# Substitutions in a nanobody designed against ribosomal RNA methyltransferase H

The target is a cyanobacterial ribosomal RNA large subunit methyltransferase H, or possibly one domain of it.

Target sequence: MQGVKARIIAVGKIKKKWIAAGVNEYLKRLPRMEIQEIKDTGKEKEAEKILAMLKQYDNLIVLSEDGEMFDSIELSQLLNQEMAQDVVFAIGGQDGVSETLKQSARRVLSLSRLTFPHELARLILVEQIYRAQTIINHQSYHR

Starting nanobody (VHH): QVQLVESGGGLVQPGRSLRLSCAASGYTFKYAYLAWYRQAPGKQRELVASIFFLDRADYADSVKGRFTISRDNGKNTVYLQMNSLKPEDTAVYYCNVGRELYWGQGTQVTVSS

Co-folded model of the target and the binder:
Amino acid sequence: MQGVKARIIAVGKIKKKWIAAGVNEYLKRLPRMEIQEIKDTGKEKEAEKILAMLKQYDNLIVLSEDGEMFDSIELSQLLNQEMAQDVVFAIGGQDGVSETLKQSARRVLSLSRLTFPHELARLILVEQIYRAQTIINHQSYHR
Amino acid sequence: QVQLVESGGGLVQPGRSLRLSCAASGYTFKYAYLAWYRQAPGKQRELVASIFFLDRADYADSVKGRFTISRDNGKNTVYLQMNSLKPEDTAVYYCNVGRELYWGQGTQVTVSS
Repeated sequence: MQGVKARIIAVGKIKKKWIAAGVNEYLKRLPRMEIQEIKDTGKEKEAEKILAMLKQYDNLIVLSEDGEMFDSIELSQLLNQEMAQDVVFAIGGQDGVSETLKQSARRVLSLSRLTFPHELARLILVEQIYRAQTIINHQSYHR
Repeated sequence: QVQLVESGGGLVQPGRSLRLSCAASGYTFKYAYLAWYRQAPGKQRELVASIFFLDRADYADSVKGRFTISRDNGKNTVYLQMNSLKPEDTAVYYCNVGRELYWGQGTQVTVSS
């Protein structure tokens, strides 16, 4: 079985070492994942940068607090159904994402009704992508 | 304030063609995810076609091969070319920006002999 293929474009660097370590541990198990960091330059400039990094067959999924809620099974279905196309997740910085970026997205999703610091949200997303991979591959991680 | 105005609907015989247009004011389509939806009487609104800002188009199975979505960013307009129209294509057609953010008023398409 092939691993999940996806990109994360995230605003800002991870400064907390324990979060960076956690992200790296999950990335070892996600050989077809990549994370691209961009500078925190304000949400309109960030949107322009993210959009410039996209290709025609990318499926842009923007993470925002006002997005649709989803569960781990739904995420696995989304990633499995779109395996022929590249999925790109975008995570904003401290100030969130612009309306321009949301308007470009195929989906705007929310990780939780709770608010998380952007670094923790990145770790949560990577863990959920790994969980989705285990669901697709019928592995015992998701219970 | 974003306004979307659809045009090009009408009454046509089966097998004929129509071209719908949706012009925007107060918003620039350059990066927008654009779509056409339709709603037949007594049915839920359904996605007909969508187009990514890099021009990848996706279509509902029921219209694939007959309908073509396109856009002209210079005119701030999205189009739906509808060929080989069938009675089941009868619906109000809606232009949409940002998946569900902005909607037009709709334009009626009626296909009947």

The site brings together two stretches of the target. One runs from helical Leu51 into the loop from Leu54 to Asp58. The other runs from a helix (Glu99 to Ser104) through Ala105 and Arg106 into a strand (Arg107 and Val108). Numbering is sequential along each chain and follows no antibody scheme.

All structures and binding effects here are model predictions, and experiments might show something different.

## Design 1: R56G

What happens when the binder's Arg56, in CDR2, loses its side chain?

Result: This is a far poorer predicted binder, and the starting design stays. Arg56 lies against target Tyr57 and hydrogen-bonds to Asn59 and the backbone of Gln56 and Asp58. With glycine, no reliable bound arrangement emerges, suggesting that the side chain helps anchor CDR2.

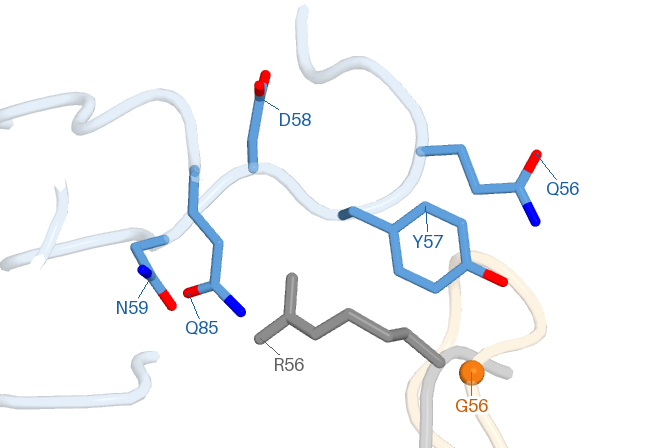
R56G, with the old side chain in gray, the new residue in orange and target residues including Gln56, Tyr57, Asp58 and Asn59 in blue. The close-ups each come from a single predicted structure, whose polar contacts are dashed; the discussion ignores those that don't recur across predictions.

## Design 2: Y33H

Can histidine stand in for the binder's Tyr33 in CDR1?

Result: The predicted effect is negative. Tyr33 rests on target Ser104, Ala105 and Arg106, while its backbone hydrogen-bonds to that of Gln103. The histidine variant cannot be placed with confidence, perhaps because its smaller, more polar ring covers this stretch less well.

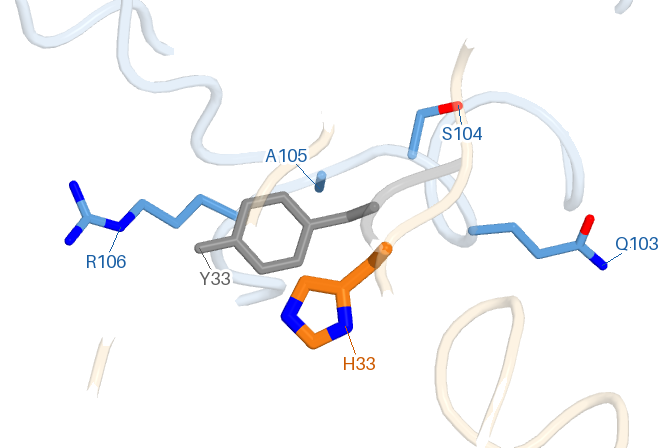
Y33H beside target residues Gln103 to Arg106.

## Design 3: Y33R

How does arginine fare at the same position?

Result: The modelled interface deteriorates sharply, leaving no dependable pose. Arginine gives up the aromatic ring and would bring positive charge toward target Arg106; either could contribute.

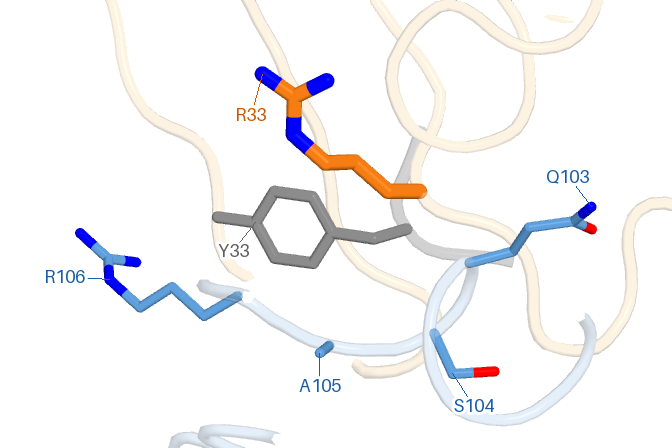
Y33R with target Gln103, Ser104, Ala105 and Arg106.

## Design 4: F52W

What does a larger ring do at binder position 52 in CDR2?

Result: The substitution is predicted to be tolerated, without a clear gain, and is not kept. Phe52 touches target Gln56; tryptophan also reaches Leu54 and Asp58 and hydrogen-bonds to the Ser104 backbone.

Elsewhere, binder Leu54 meets target Leu54, and binder Arg99 bonds to the backbone of Ala105 and Arg106. However, binder Tyr33 loses its packing on Ser104 and Arg106, and binder Arg56 its bond to Asn59. Gains and losses appear to cancel.

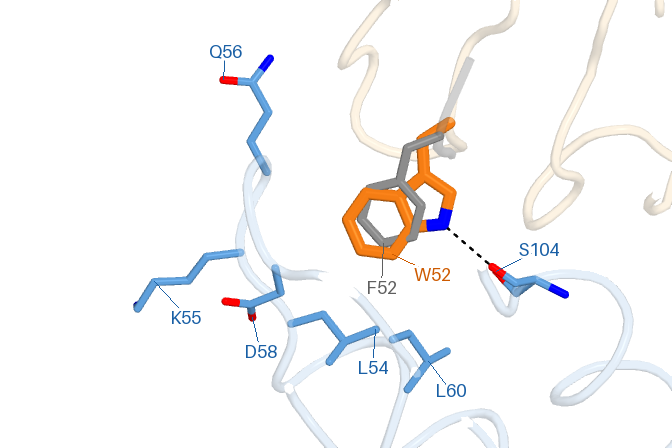
F52W near target Leu54, Gln56, Asp58 and Ser104.

## Design 5: R99P

What follows from placing proline at binder position 99 in CDR3?

Result: The modelled interface improves, making this the best design so far. Arg99 forms a salt bridge with target Glu68 but also presses against the like-charged Arg107. Proline gives up the bridge and settles along Ala105, Arg106, Arg107 and Val108. Broader packing and relief of repulsion plausibly outweigh the loss, and the ring may also stiffen the loop.

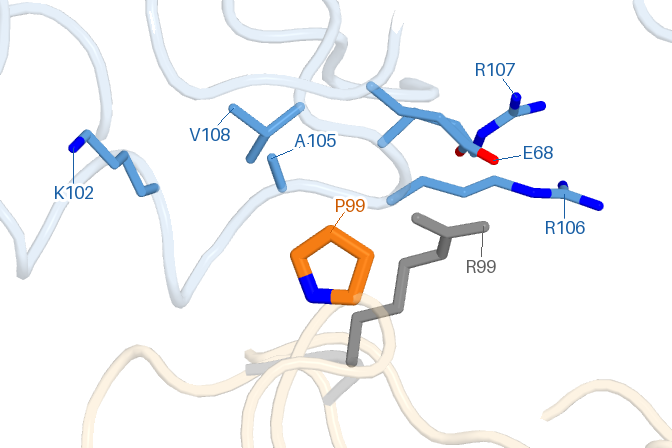
R99P with target Glu68 and Ala105 to Val108.

## Design 6: G98R

With R99P in place, how does arginine affect the neighboring CDR3 position?

Result: The predicted effect is neutral, so glycine stays. Binder Gly98 only grazes target Lys102 to Ala105. Arginine puts like charge near target Arg106, and binder Pro99 loses contact with Ala105 and Arg106. These contacts do not explain why there is no apparent penalty.

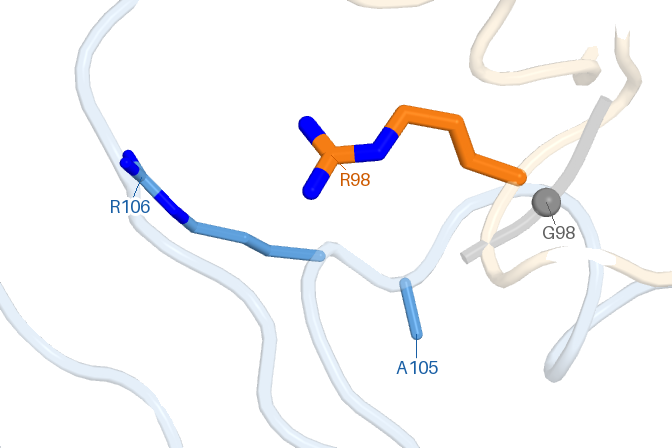
G98R next to target Ala105 and Arg106.

## Design 7: F53A

What if the binder's Phe53, in CDR2, is trimmed to alanine?

Result: This design is expected to be a much weaker binder. Phe53 sits against target Leu51 and Leu54, a hydrophobic patch in a largely polar site. Alanine is probably too short to cover these leucines, and the complex becomes uncertain.

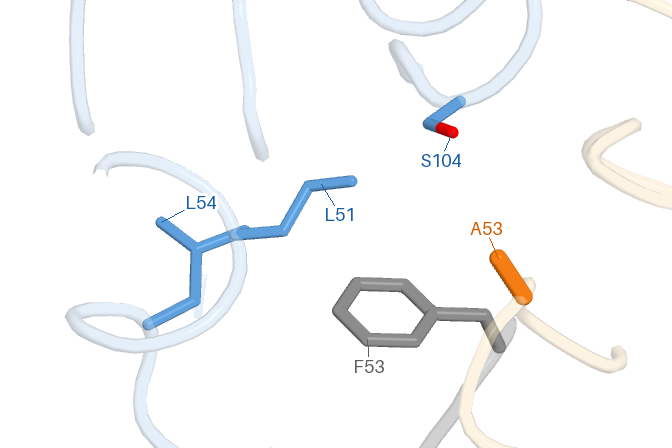
F53A facing target Leu51 and Leu54.

## Design 8: F52N

How does a small polar residue perform at binder position 52?

Result: This is a better predicted binder, and F52N joins R99P in the best design so far. Where phenylalanine leans on target Gln56, asparagine hydrogen-bonds to its backbone. Binder Tyr33 gains a hydrogen bond to target Arg106, and binder Asp58 a salt bridge with it, while binder Arg56 loses its bonds to the backbone of target Gln56 and Asp58.

Since tryptophan brings no net benefit, a compact polar group seems to suit this position more than bulk, perhaps by letting its neighbors engage Arg106.

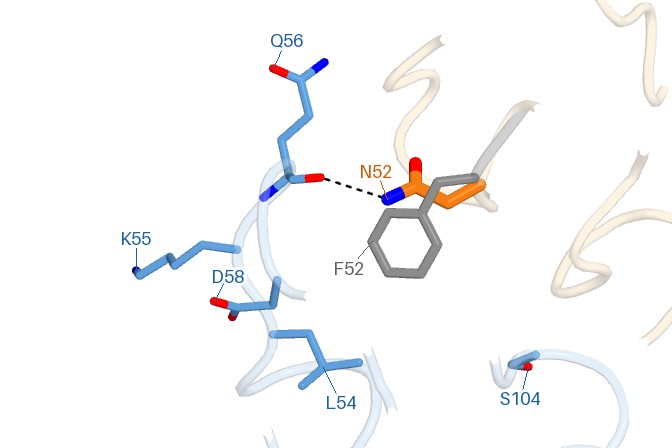
F52N near target Lys55, Gln56 and Asp58.

## Design 9: R56V

In this new setting, what does valine do at binder position 56?

Result: The substitution is predicted to be severely damaging. Arg56 now packs against target Gln56 and Tyr57. Short, branched valine may be unable to reach across them, and no convincing complex results.

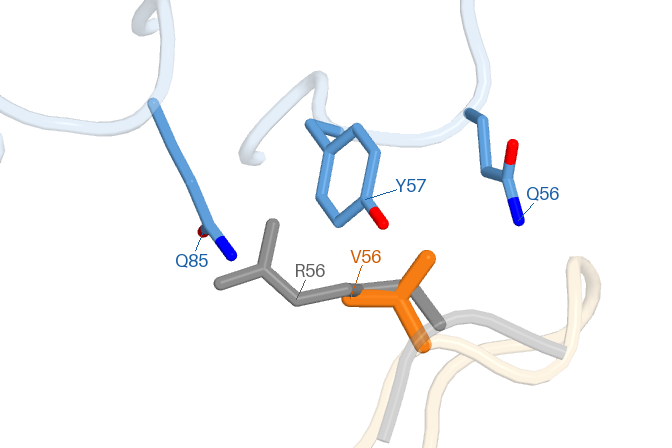
R56V beside target Gln56 and Tyr57.

## Design 10: L54S

What is the effect of serine in place of the binder's Leu54 in CDR2?

Result: The modelled interface deteriorates greatly, and its arrangement becomes unreliable. Leu54 lies along target Lys55 and Gln56, and its backbone hydrogen-bonds to Gln56. Serine retains those backbone atoms, so lost nonpolar packing is the likelier cause. Even polar target residues offer carbon surfaces to rest on.

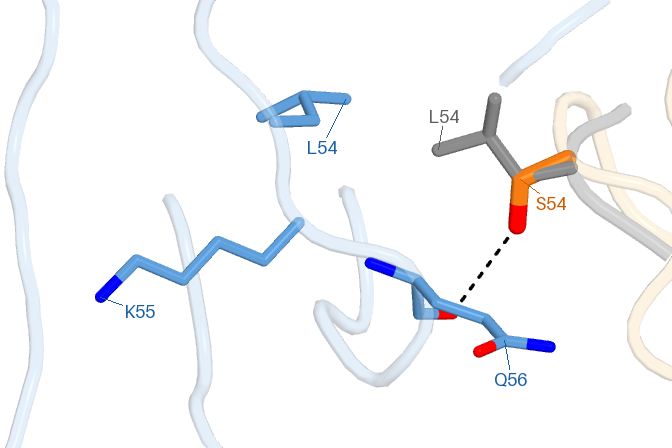
L54S with target Leu54, Lys55 and Gln56.

## Design 11: R56M

How does methionine, long but uncharged, compare with the binder's Arg56?

Result: It gives a far poorer predicted binder, without a trustworthy pose. Length alone seems insufficient against target Gln56 and Tyr57. Taken with glycine and valine, this suggests a role for arginine's flat, charged tip, a group that often pairs well with aromatic rings.

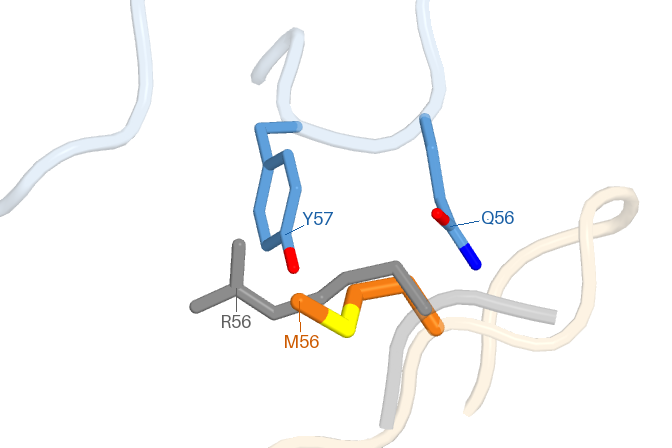
R56M alongside target Gln56 and Tyr57.

## Design 12: Y33M

What does methionine make of binder position 33?

Result: The predicted effect is strongly negative. By now Tyr33 hydrogen-bonds to target Arg106 in addition to its earlier contacts. Methionine offers neither the flat ring nor the hydroxyl, which may be why the binder finds no settled placement.

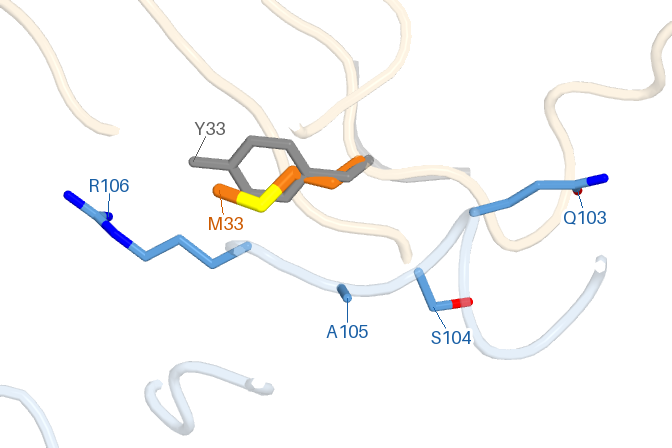
Y33M near target Gln103 to Arg106.

## Design 13: Y27F

What happens when the binder's Tyr27, in CDR1, loses its hydroxyl?

Result: The substitution is predicted to be advantageous and is added to the best design so far. Tyr27 packs against target Gln103 and hydrogen-bonds to it. Phenylalanine hardly reaches Gln103, and binder Val97 in CDR3 now packs there. The hydrogen bond appears dispensable, and removing it may let CDR3 sit closer.

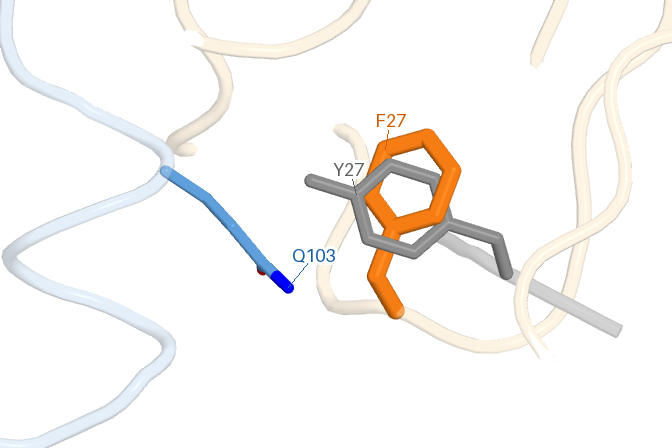
Y27F next to target Gln103.

## Design 14: L101E

How does a negative charge fare at binder position 101 in CDR3?

Result: The modelled interface holds about level, and leucine is retained. Leu101 touches target Lys102 and Gln103. Glutamate makes no lasting contact, even with the positive lysine, so this position seems to contribute little.

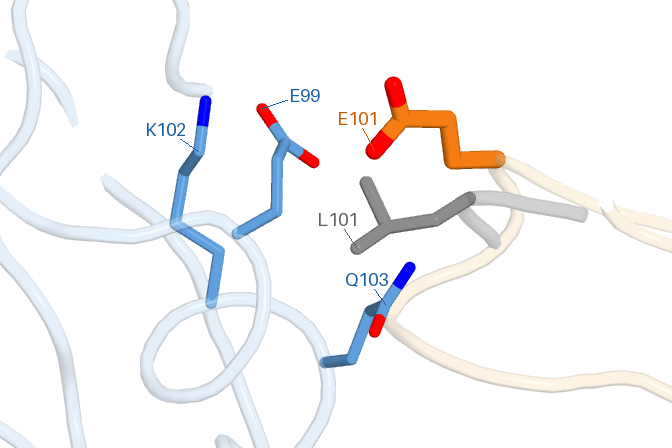
L101E with target Glu99, Lys102 and Gln103.

## Design 15: Y33D

What does aspartate do in place of the binder's Tyr33?

Result: The design is expected to be a much weaker binder, and its pose is uncertain. Aspartate could in principle attract target Arg106, but is probably too small to replace tyrosine's packing from Ser104 to Arg106. Every replacement tried here falls short, whatever its charge.

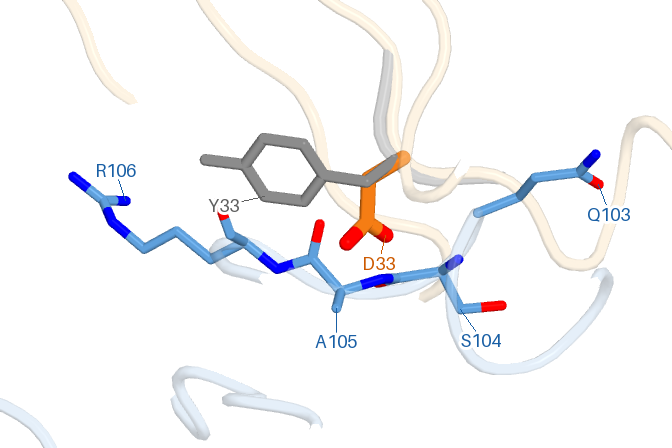
Y33D laid onto the earlier design's pose, beside target Gln103 to Arg106.

## Design 16: T28N

What changes when the binder's Thr28, in CDR1, becomes asparagine?

Result: The predicted effect is negligible, and threonine stays. Thr28 just brushes target Thr100. Asparagine brushes Thr100 and Gln103, apparently too lightly to matter.

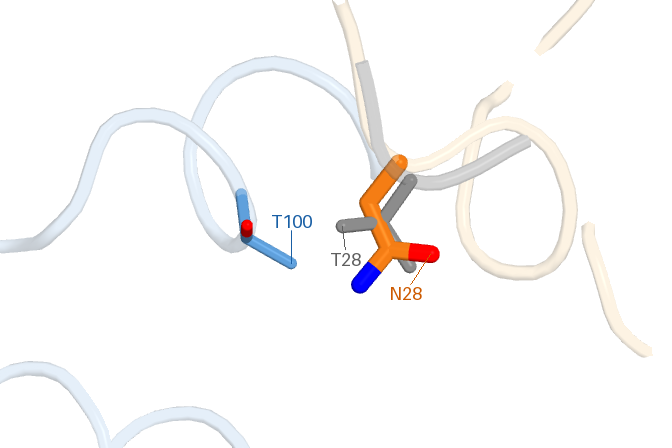
T28N near target Thr100.

## Design 17: T28V

How does nonpolar valine behave at that position?

Result: It is predicted to be tolerated, with no clear advantage, and is not adopted. Valine skims target Thr100 just as threonine does. Similar outcomes for polar and nonpolar residues suggest that this position lies at the rim of the interface.

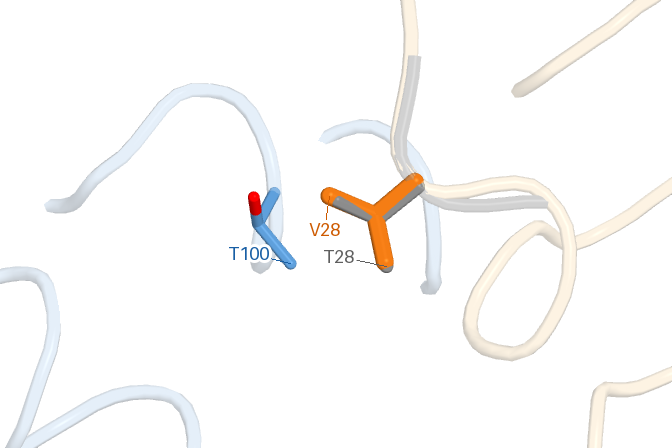
T28V beside target Thr100.

## Design 18: P99E

What happens when the binder's Pro99 becomes glutamate?

Result: This is a far poorer predicted binder, so proline remains. Glutamate forms a salt bridge with target Arg107 but loses proline's packing on Arg106, Arg107 and Val108. Both charged residues seen here make a salt bridge, yet both trail proline, suggesting that close fit or loop rigidity matters more than charge pairing.

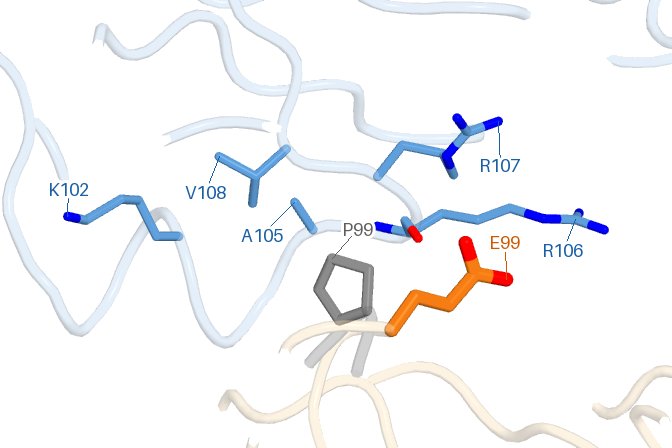
P99E with target Arg106, Arg107 and Val108.

## What the target wants from a binder

The best design overall is design 13, carrying Y27F + F52N + R99P. It is expected to be a much stronger binder than the starting nanobody, and its interface is modelled with confidence.

Final sequence: QVQLVESGGGLVQPGRSLRLSCAASGFTFKYAYLAWYRQAPGKQRELVASINFLDRADYADSVKGRFTISRDNGKNTVYLQMNSLKPEDTAVYYCNVGPELYWGQGTQVTVSS

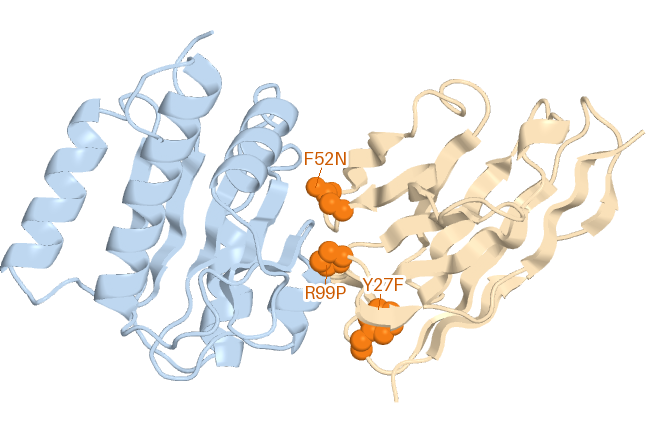
The final complex, with the target in pale blue, the binder in pale orange and the side chains changed by Y27F + F52N + R99P as orange spheres.

Along the target's Leu51 to Asp58 stretch, the predictions favor a CDR2 with a large hydrophobic residue such as Phe53 over the leucines, nonpolar Leu54 along Lys55 and Gln56, and Arg56 against Gln56 and Tyr57. Binder position 52 does best with compact asparagine bonding to the target backbone.

Along the other stretch, they favor binder Tyr33 across Ser104 to Arg106 and Pro99 against Arg106 to Val108. Phenylalanine is preferred to tyrosine at binder position 27, with binder Val97 meeting Gln103. Binder Asp58 pairs with Arg106, and binder Tyr31 spans both stretches by touching Leu51, Thr100 and Ser104, though Tyr31, Asp58 and Val97 are never varied here.

Binder positions 28, 98 and 101 accept the substitutions tried without predicted benefit. The predictions argue against shrinking Phe53 or Leu54, replacing Tyr33 or Arg56, and trading proline's fit at position 99 for a salt bridge.